Replacements in a minibinder against a Roadblock/LAMTOR2 protein

The target is a Roadblock/LAMTOR2 domain-containing protein from Geobacteraceae.

Target sequence: MPFKRLLTSLVEAVPGASGAILADWEGEAVEQHTDGDAFEIKVAAAHWGILLTHFKGLHHKYETGPVQQSVITTDQQHVIVGAVGDDYALVMTMNRNALPLLALNKFRETAALLHKEIY

Starting minibinder: MPRLTALFLEIFFYNPDDDRSYARLRIVMERSDDDDDDDSPAAAYAEFRPPSDDDDSHPLYRAGSSFNPDDPDDPDVSELFKVLLSYWFRLQ

Backbone model:
Amino acid sequence: MPFKRLLTSLVEAVPGASGAILADWEGEAVEQHTDGDAFEIKVAAAHWGILLTHFKGLHHKYETGPVQQSVITTDQQHVIVGAVGDDYALVMTMNRNALPLLALNKFRETAALLHKEIY
Amino acid sequence: MPRLTALFLEIFFYNPDDDRSYARLRIVMERSDDDDDDDSPAAAYAEFRPPSDDDDSHPLYRAGSSFNPDDPDDPDVSELFKVLLSYWFRLQ
């Protein structure tokens, strides 16, 4: 399975990225890559995997298309969360110096590659 | 560890009529400087911005829409705020 290589390539392609994780919707890691503390990215995956399950109904409220990605910014980091098919989520963390819109472009490319490998 | 001062969530929705534009929901949680004896955020609000029909504009959001996180008529948004509050307290 090329998941580790895809996650590693994503993190290496984005200056300031600190890690990425492919998880199921219950928050269990399928694969992960981190340059830092593995605990931090697992906590992020648990919260943001749950967050994605709440996104699925939001587009009906606002009469839009479905959620594509979410970007969370705190004092410490940016986090990008996006669905991979119906059953998985990709989560990526980066420091505040990273450019989140550039990271979003690379994130989408990796999510598409993961989708092809899973489905 | 420094106390978290703010958390911003931006949710990007696909626009099926024009893939060059996105609807956005921005959720902000902020700490007040007035009261130091509670780690809860002092303000939480959400702003929805529909897709722009103007191709030459940057996406703009409207500030000032208040959102009550305890609104019982919107359980999907209430659950979203609960998850964000859990994350907020984990970062303290």
């Amino acid at each position: 399975m090329p998941f580790k290589r895809l996650l590693t390539s994503l993190v290496e392609a984005v200056p300031g990225a600190s890690g990425a994780i492919l998880a199921d919707w219950e928050g269990e890691a399928v694969e992960q890559h981190t340059d830092g503390d593995a605990f931090e990215i697992k906590v992020a995956a648990a919260h943001w995997g749950i967050l994605l399950t709440h996104f699925k109904g939001l587009h009906h409220k606002y009469e839009t298309g479905p959620v594509q990605q979410s970007v969370i910014t705190t004092d410490q980091q940016h986090v990008i969360v996006g669905a991979v098919g119906d059953d998985y989520a990709l989560v990526m963390t980066m420091n505040r110096n990273a450019l989140p819109l550039l990271a979003l472009n690379k994130f989408r490319e990796t999510a598409a590659l993961l989708h092809k490998e899973i489905y | 560890m420094p106390r978290l001062t703010a958390l911003f969530l931006e949710i990007f929705f696909y626009n099926p009529d024009d893939d060059r534009s996105y609807a956005r929901l921005r959720i902000v949680m902020e700490r007040s400087d007035d009261d130091d004896d509670d780690d809860s955020p002092a303000a939480a609000y959400a702003e929805f911005r529909p897709p722009s029909d103007d191709d030459d504009s940057h996406p703009l959001y409207r500030a000032g829409s208040s959102f009550n996180p305890d609104d019982p008529d919107d359980p999907d948004v209430s659950e979203l705020f609960k998850v964000l509050l859990s994350y907020w307290f984990r970062l303290q």

All structures and effects on binding here are computed, from a model's assessment of the interface, rather than measured.

Round 1. Problem: The binder's first strand pairs backbone to backbone with the target, through Glu10 with target Val71 and Tyr14 with target Gly65 and Pro66. Binder Leu91, in the helix, only grazes target Thr74. What does Glu10Leu/Tyr14Ala/Leu91Ser do? Solution: It is predicted to bind worse, so the starting design remains the running best. The model cannot place the variant reliably, and no single replacement can be blamed.

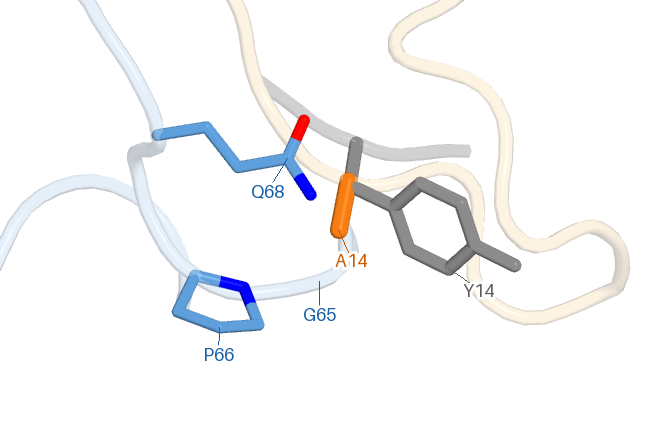
Tyr14Ala beside target Gly65, Pro66 and Gln68, with the old side chain gray, the new one orange and target residues blue. Each close-up shows one of several predicted models, with close polar atoms joined by dashes; a bond that most other predictions lack is treated as absent in the text.

Round 2. Problem: Binder Leu4, in a loop, rests on target Thr74 and Asp75, while Glu10 pairs with target Val71. How does Leu4Ile/Glu10Tyr fare? Solution: Predicted binding is far worse, and the pair is dropped. No dependable complex emerges. Losing Glu10 is common to both rounds so far, which makes it a suspect.

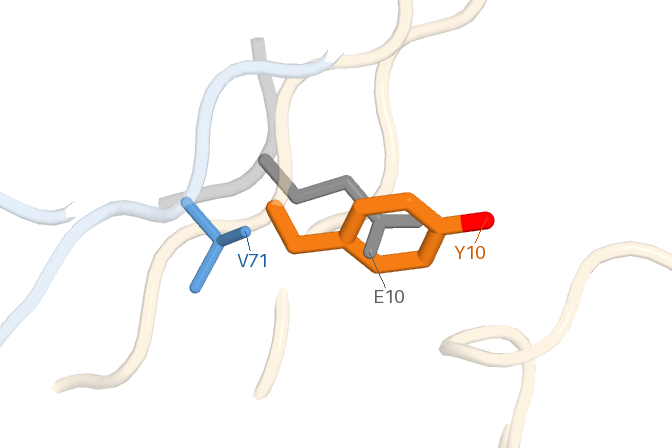
Glu10Tyr beside target Val71.

Round 3. Problem: Binder Arg24 and Ala44, in the second and third strands, have no steady target contact. Does Arg24His/Ala44Val matter? Solution: The variant is predicted to bind about as well and is not kept. Neither new residue engages the target, which probably explains the indifference.

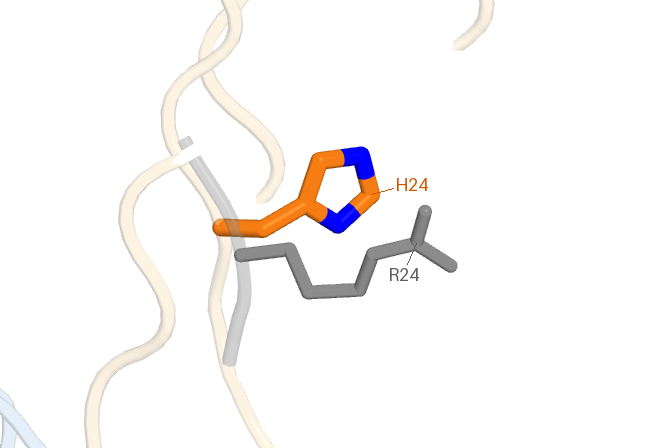
Arg24His, with no target residue close enough to draw.

Round 4. Problem: Binder Ala6 brushes target Thr73, Thr74 and Asp75, and binder Tyr22 packs against target Gln68 and hydrogen-bonds to Arg108. What follows from Ala6Met/Tyr22Asp? Solution: Predicted binding hardly moves, and the running best stands. Met6 lies against target Thr74 and makes a backbone hydrogen bond to Asp75. Asp22 forms a salt bridge with target Arg108 but gives up Gln68, so gains and losses may cancel.

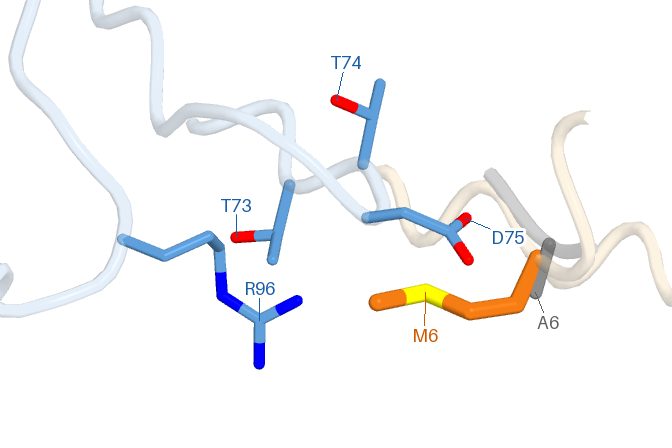
Ala6Met with target Thr73, Thr74, Asp75 and Arg96.

Round 5. Problem: Binder Leu9, in the first strand, leans on target Ile72, and binder loop residue Asp74 forms a salt bridge with target Lys61. What about Leu9Tyr/Asp74Glu? Solution: This pair is predicted to bind far worse and is discarded. Its placement is uncertain. Tyrosine may be too large and polar for leucine's hydrophobic site, though the longer acid could also contribute.

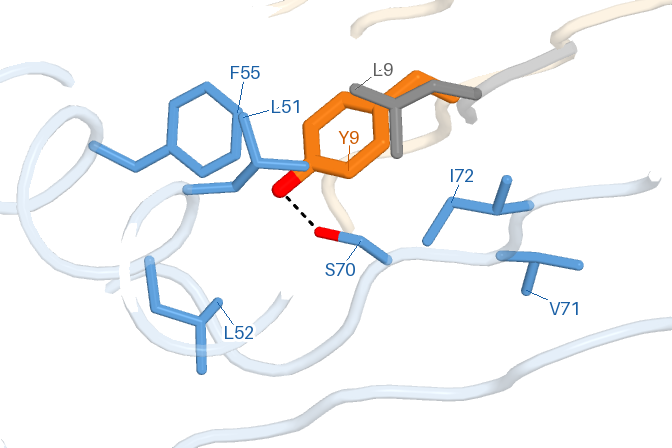
Leu9Tyr among target Leu51, Leu52, Phe55, Ser70, Val71 and Ile72.

Round 6. Problem: Binder Ala6 has only glancing contacts, whereas Tyr14 packs against target Gly65, Pro66 and Gln68. What is the effect of Ala6Lys/Tyr14Phe? Solution: The prediction is essentially unchanged, and neither is adopted. Lys6 makes a backbone hydrogen bond to target Asp75. Phe14 keeps all of tyrosine's contacts, suggesting the hydroxyl is dispensable.

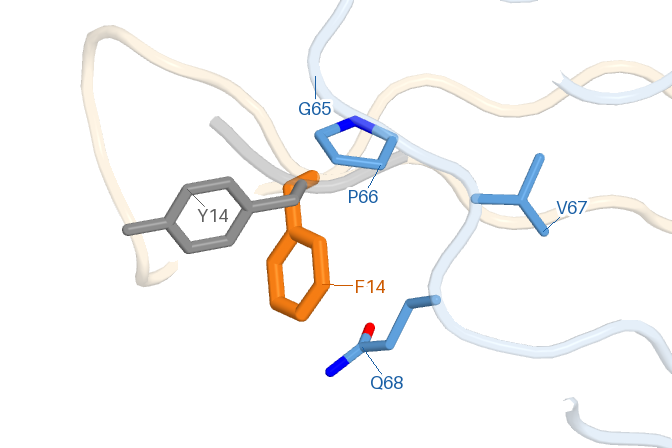
Tyr14Phe with target Gly65, Pro66, Val67 and Gln68.

Round 7. Problem: Binder Phe13 sits against target Leu58, His59, Thr64 and Val67, next to Tyr14 on the target's loop. Binder Phe48, in the third strand, touches target Tyr62 and Thr64. How does Phe13Val/Tyr14Lys/Phe48Leu turn out? Solution: It is predicted to bind far worse and is set aside. The model finds no convincing arrangement. Removing three aromatic rings plausibly strips packing from this end of the interface, but their shares cannot be separated.

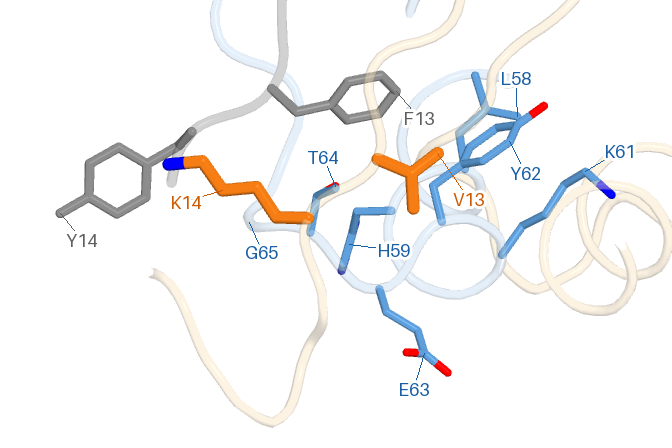
Phe13Val and Tyr14Lys laid onto the earlier design's pose, with target Leu58, His59 and Lys61 through Gly65.

Round 8. Problem: Binder Met1 has no steady target contact, and Tyr14 both pairs with and packs against target Gly65 and Pro66. What comes of Met1Gly/Tyr14Leu? Solution: The variant is predicted to bind better and becomes the running best. Gly1 stays clear of the target, while Leu14 retains the backbone bonds and the packing, including on target Gln68. Position 14 apparently needs no ring, but the unchanged contacts do not explain the gain.

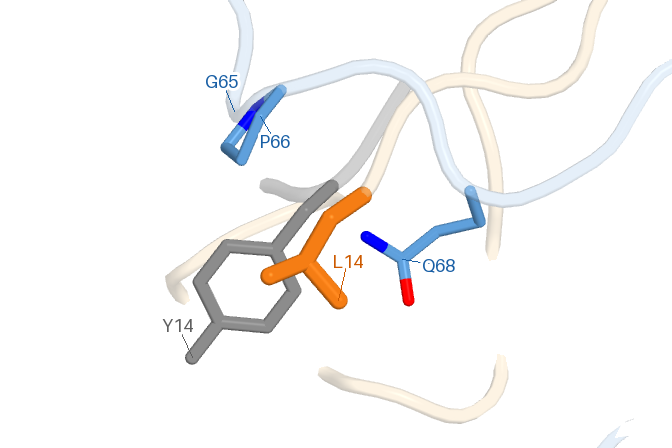
Tyr14Leu beside target Gly65, Pro66 and Gln68.

Round 9. Problem: In the running best, binder Ala6 makes a backbone hydrogen bond to target Asp75. What does Ala6Arg do? Solution: Predicted binding is far better, and Arg6 is carried forward. It keeps the same bond, while elsewhere binder Leu4 meets target Asp75, binder Leu60 meets target Tyr62, and binder Asp76 forms a salt bridge with target Lys61. The benefit may come from a resettled interface. Positive charge alone is a doubtful explanation, since the Lys6 variant showed no gain.

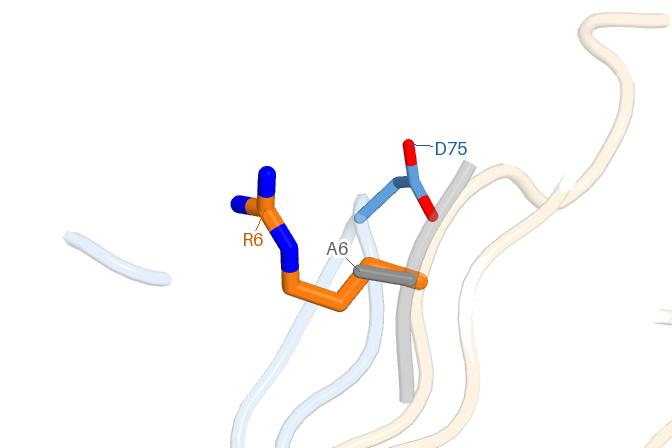
Ala6Arg beside target Asp75.

Round 10. Problem: Binder Glu10 hydrogen-bonds to target Val71 through its backbone. How does Glu10Leu fare alone? Solution: It is predicted to bind far worse, with no reliable placement, so glutamate stays. Leucine could make the same backbone bond, so the contacts leave this unexplained. A polar side chain here may help the strand adopt the pairing register.

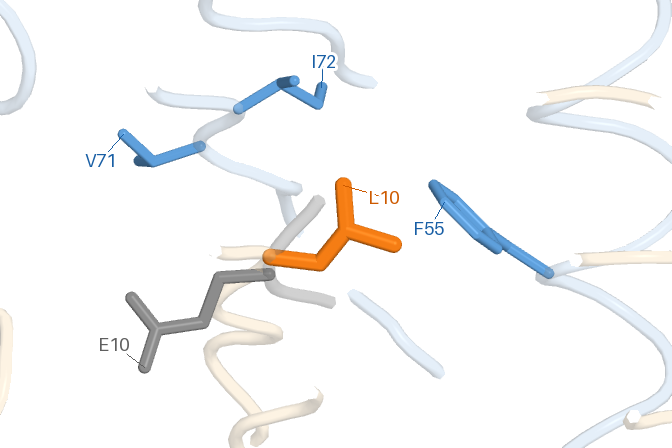
Glu10Leu with target Phe55, Val71 and Ile72.

Round 11. Problem: Binder Ile11, in the first strand, packs against target Phe55 and Val67, and binder Ala23, in the second, just reaches target Thr64. What happens with Ile11Tyr/Ala23His? Solution: The pair is predicted to bind far worse and is dropped. Tyr11 adds target Ser70 and His23 presses on target Thr64, but binder Leu7 leaves target Ile72 and binder Ser86 loses its hydrogen bond to target His47. The extra bulk may displace the rest of the binder.

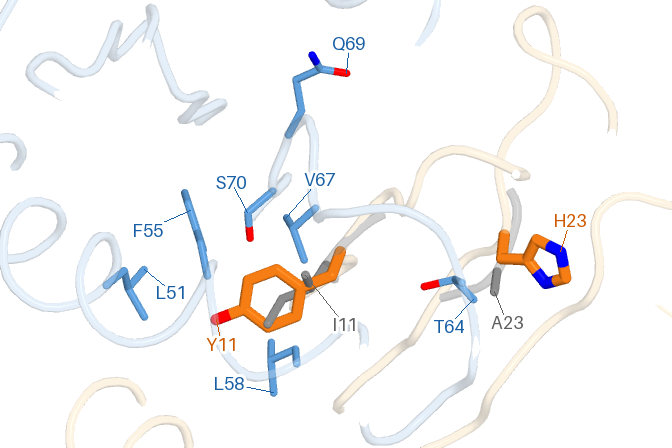
Ile11Tyr and Ala23His with target Leu51, Phe55, Leu58, Thr64, Val67, Gln69 and Ser70.

Round 12. Problem: Arg90, near the end of the binder's helix, lies against target Val43. What does Arg90Ala change? Solution: Binding is predicted to be far worse, so arginine remains. Ala90 only skims target Phe39, Val43 and His47, and the binder's distant contacts from Leu60 to target Tyr62 and from Asp76 to target Lys61 vanish. The long side chain probably helps seat the helix.

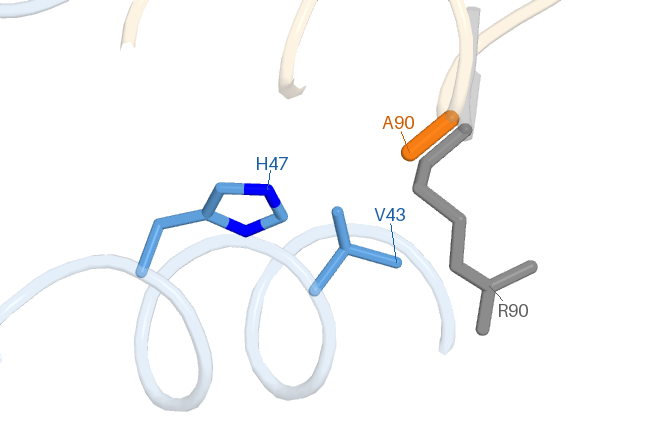
Arg90Ala beside target Val43 and His47.

Round 13. Problem: Binder Leu7, in the first strand, packs against target Ile72. What is the result of Leu7Val? Solution: It is predicted to bind far worse and is not kept. Val7 touches target Thr74 instead, and the same Leu60 and Asp76 contacts disappear from the binder. In this setting, the shorter side chain seems to leave the strand less well supported.

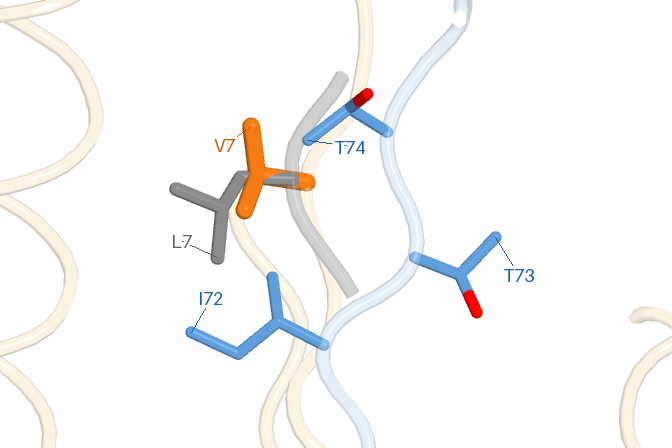
Leu7Val with target Ile72, Thr73 and Thr74.

Round 14. Problem: Binder Leu7 touches target Ile72, Phe8 pairs with and rests on target Thr73, and helix residue Ser86 hydrogen-bonds to target His47. How does Leu7Val/Phe8Lys/Ser86Asp fare? Solution: The trio is predicted to bind better and becomes the running best. Val7 again moves to target Thr74, Lys8 keeps phenylalanine's contacts, and Asp86 both bonds to and packs against target His47. Binder Leu9 also gains target Trp48. Since Leu7Val alone was harmful, Lys8, Asp86 or both presumably compensate, perhaps because an acid suits the histidine.

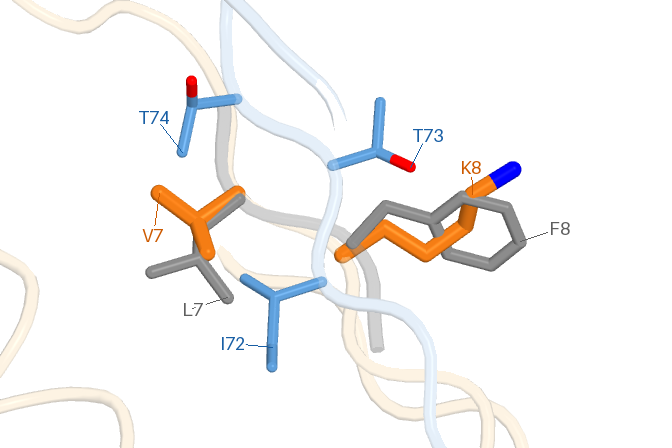
Phe8Lys and Leu7Val with target Ile72, Thr73 and Thr74.

Round 15. Problem: Binder Leu9 now packs against target Trp48 and Ile72. In the binder's helix, Glu79 has no steady contact and Leu80 touches target Phe55. What does Leu9Ala/Glu79Gly/Leu80Ala do? Solution: Predicted binding is far worse, and the running best holds. Ala9 scarcely reaches target Val71 and Ile72, Gly79 grazes target His54, and Ala80 still meets target Phe55. Binder Asp76 loses its salt bridge. Thinner hydrophobic packing is a likely cause, and glycine may also loosen the helix.

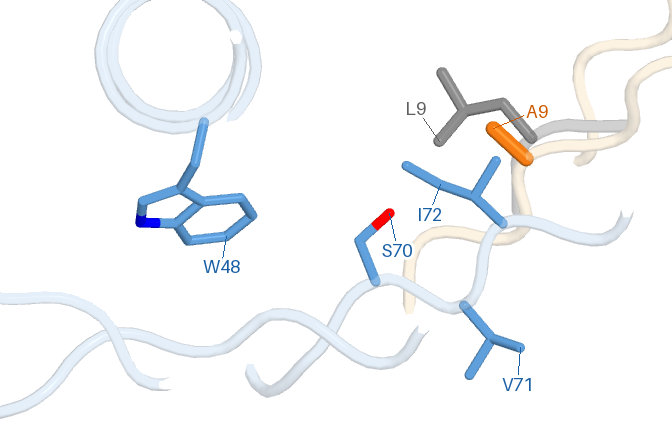
Leu9Ala with target Trp48, Ser70, Val71 and Ile72.

Round 16. Problem: Binder Tyr87 extends from the helix to target Val43, Ala44, His47, Trp48 and Ile72. Binder Leu9 shares the last two, while loop residue Asp70 has no steady partner. What about Leu9Ala/Asp70Ser/Tyr87Phe? Solution: It is predicted to bind far worse and is discarded. No trustworthy complex forms in the model. Leu9Ala recurs from the previous round, but a role for the other replacements cannot be excluded.

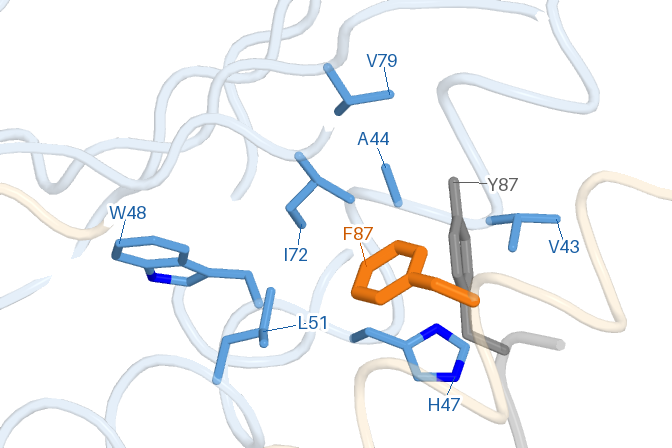
Tyr87Phe among target Val43, Ala44, His47, Trp48, Leu51, Ile72 and Val79.

The best design overall comes from round 14. It carries Met1Gly/Ala6Arg/Leu7Val/Phe8Lys/Tyr14Leu/Ser86Asp and is predicted to bind far better than the start, with a confidently modelled interface.

Final sequence: GPRLTRVKLEIFFLNPDDDRSYARLRIVMERSDDDDDDDSPAAAYAEFRPPSDDDDSHPLYRAGSSFNPDDPDDPDVSELFKVLLDYWFRLQ

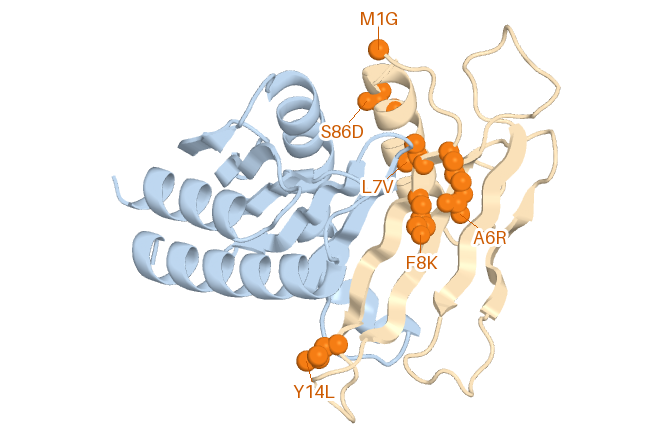
The final complex, with the target pale blue, the binder pale orange and side chains that differ from the start as orange spheres.

The predictions favor a binder strand whose positions 8, 10, 12 and 14 pair through the backbone with the target's stretch from Gly65 to Thr73. Between them, hydrophobic Leu9, Ile11 and Phe13 cover target Trp48, Ile72, Val67 and Leu58. Arginine is favored at binder position 6 and glutamate at 10, while leucine serves at 14.

Alongside, the favored binder helix lays Leu80, Val83, Leu84 and Tyr87 on target Phe55, Leu51 and Trp48, with Asp86 and the long Arg90 at target His47. Binder Asp74 and Asp76 complement target Lys61.

The predictions argue against leucine at binder position 10, alanine at 90, and valine at 7 without its accompanying replacements. Less certainly, because these came in combinations, they discourage shrinking or enlarging Leu9, adding bulk at 11 and 23, and stripping the rings from Phe13 and Phe48.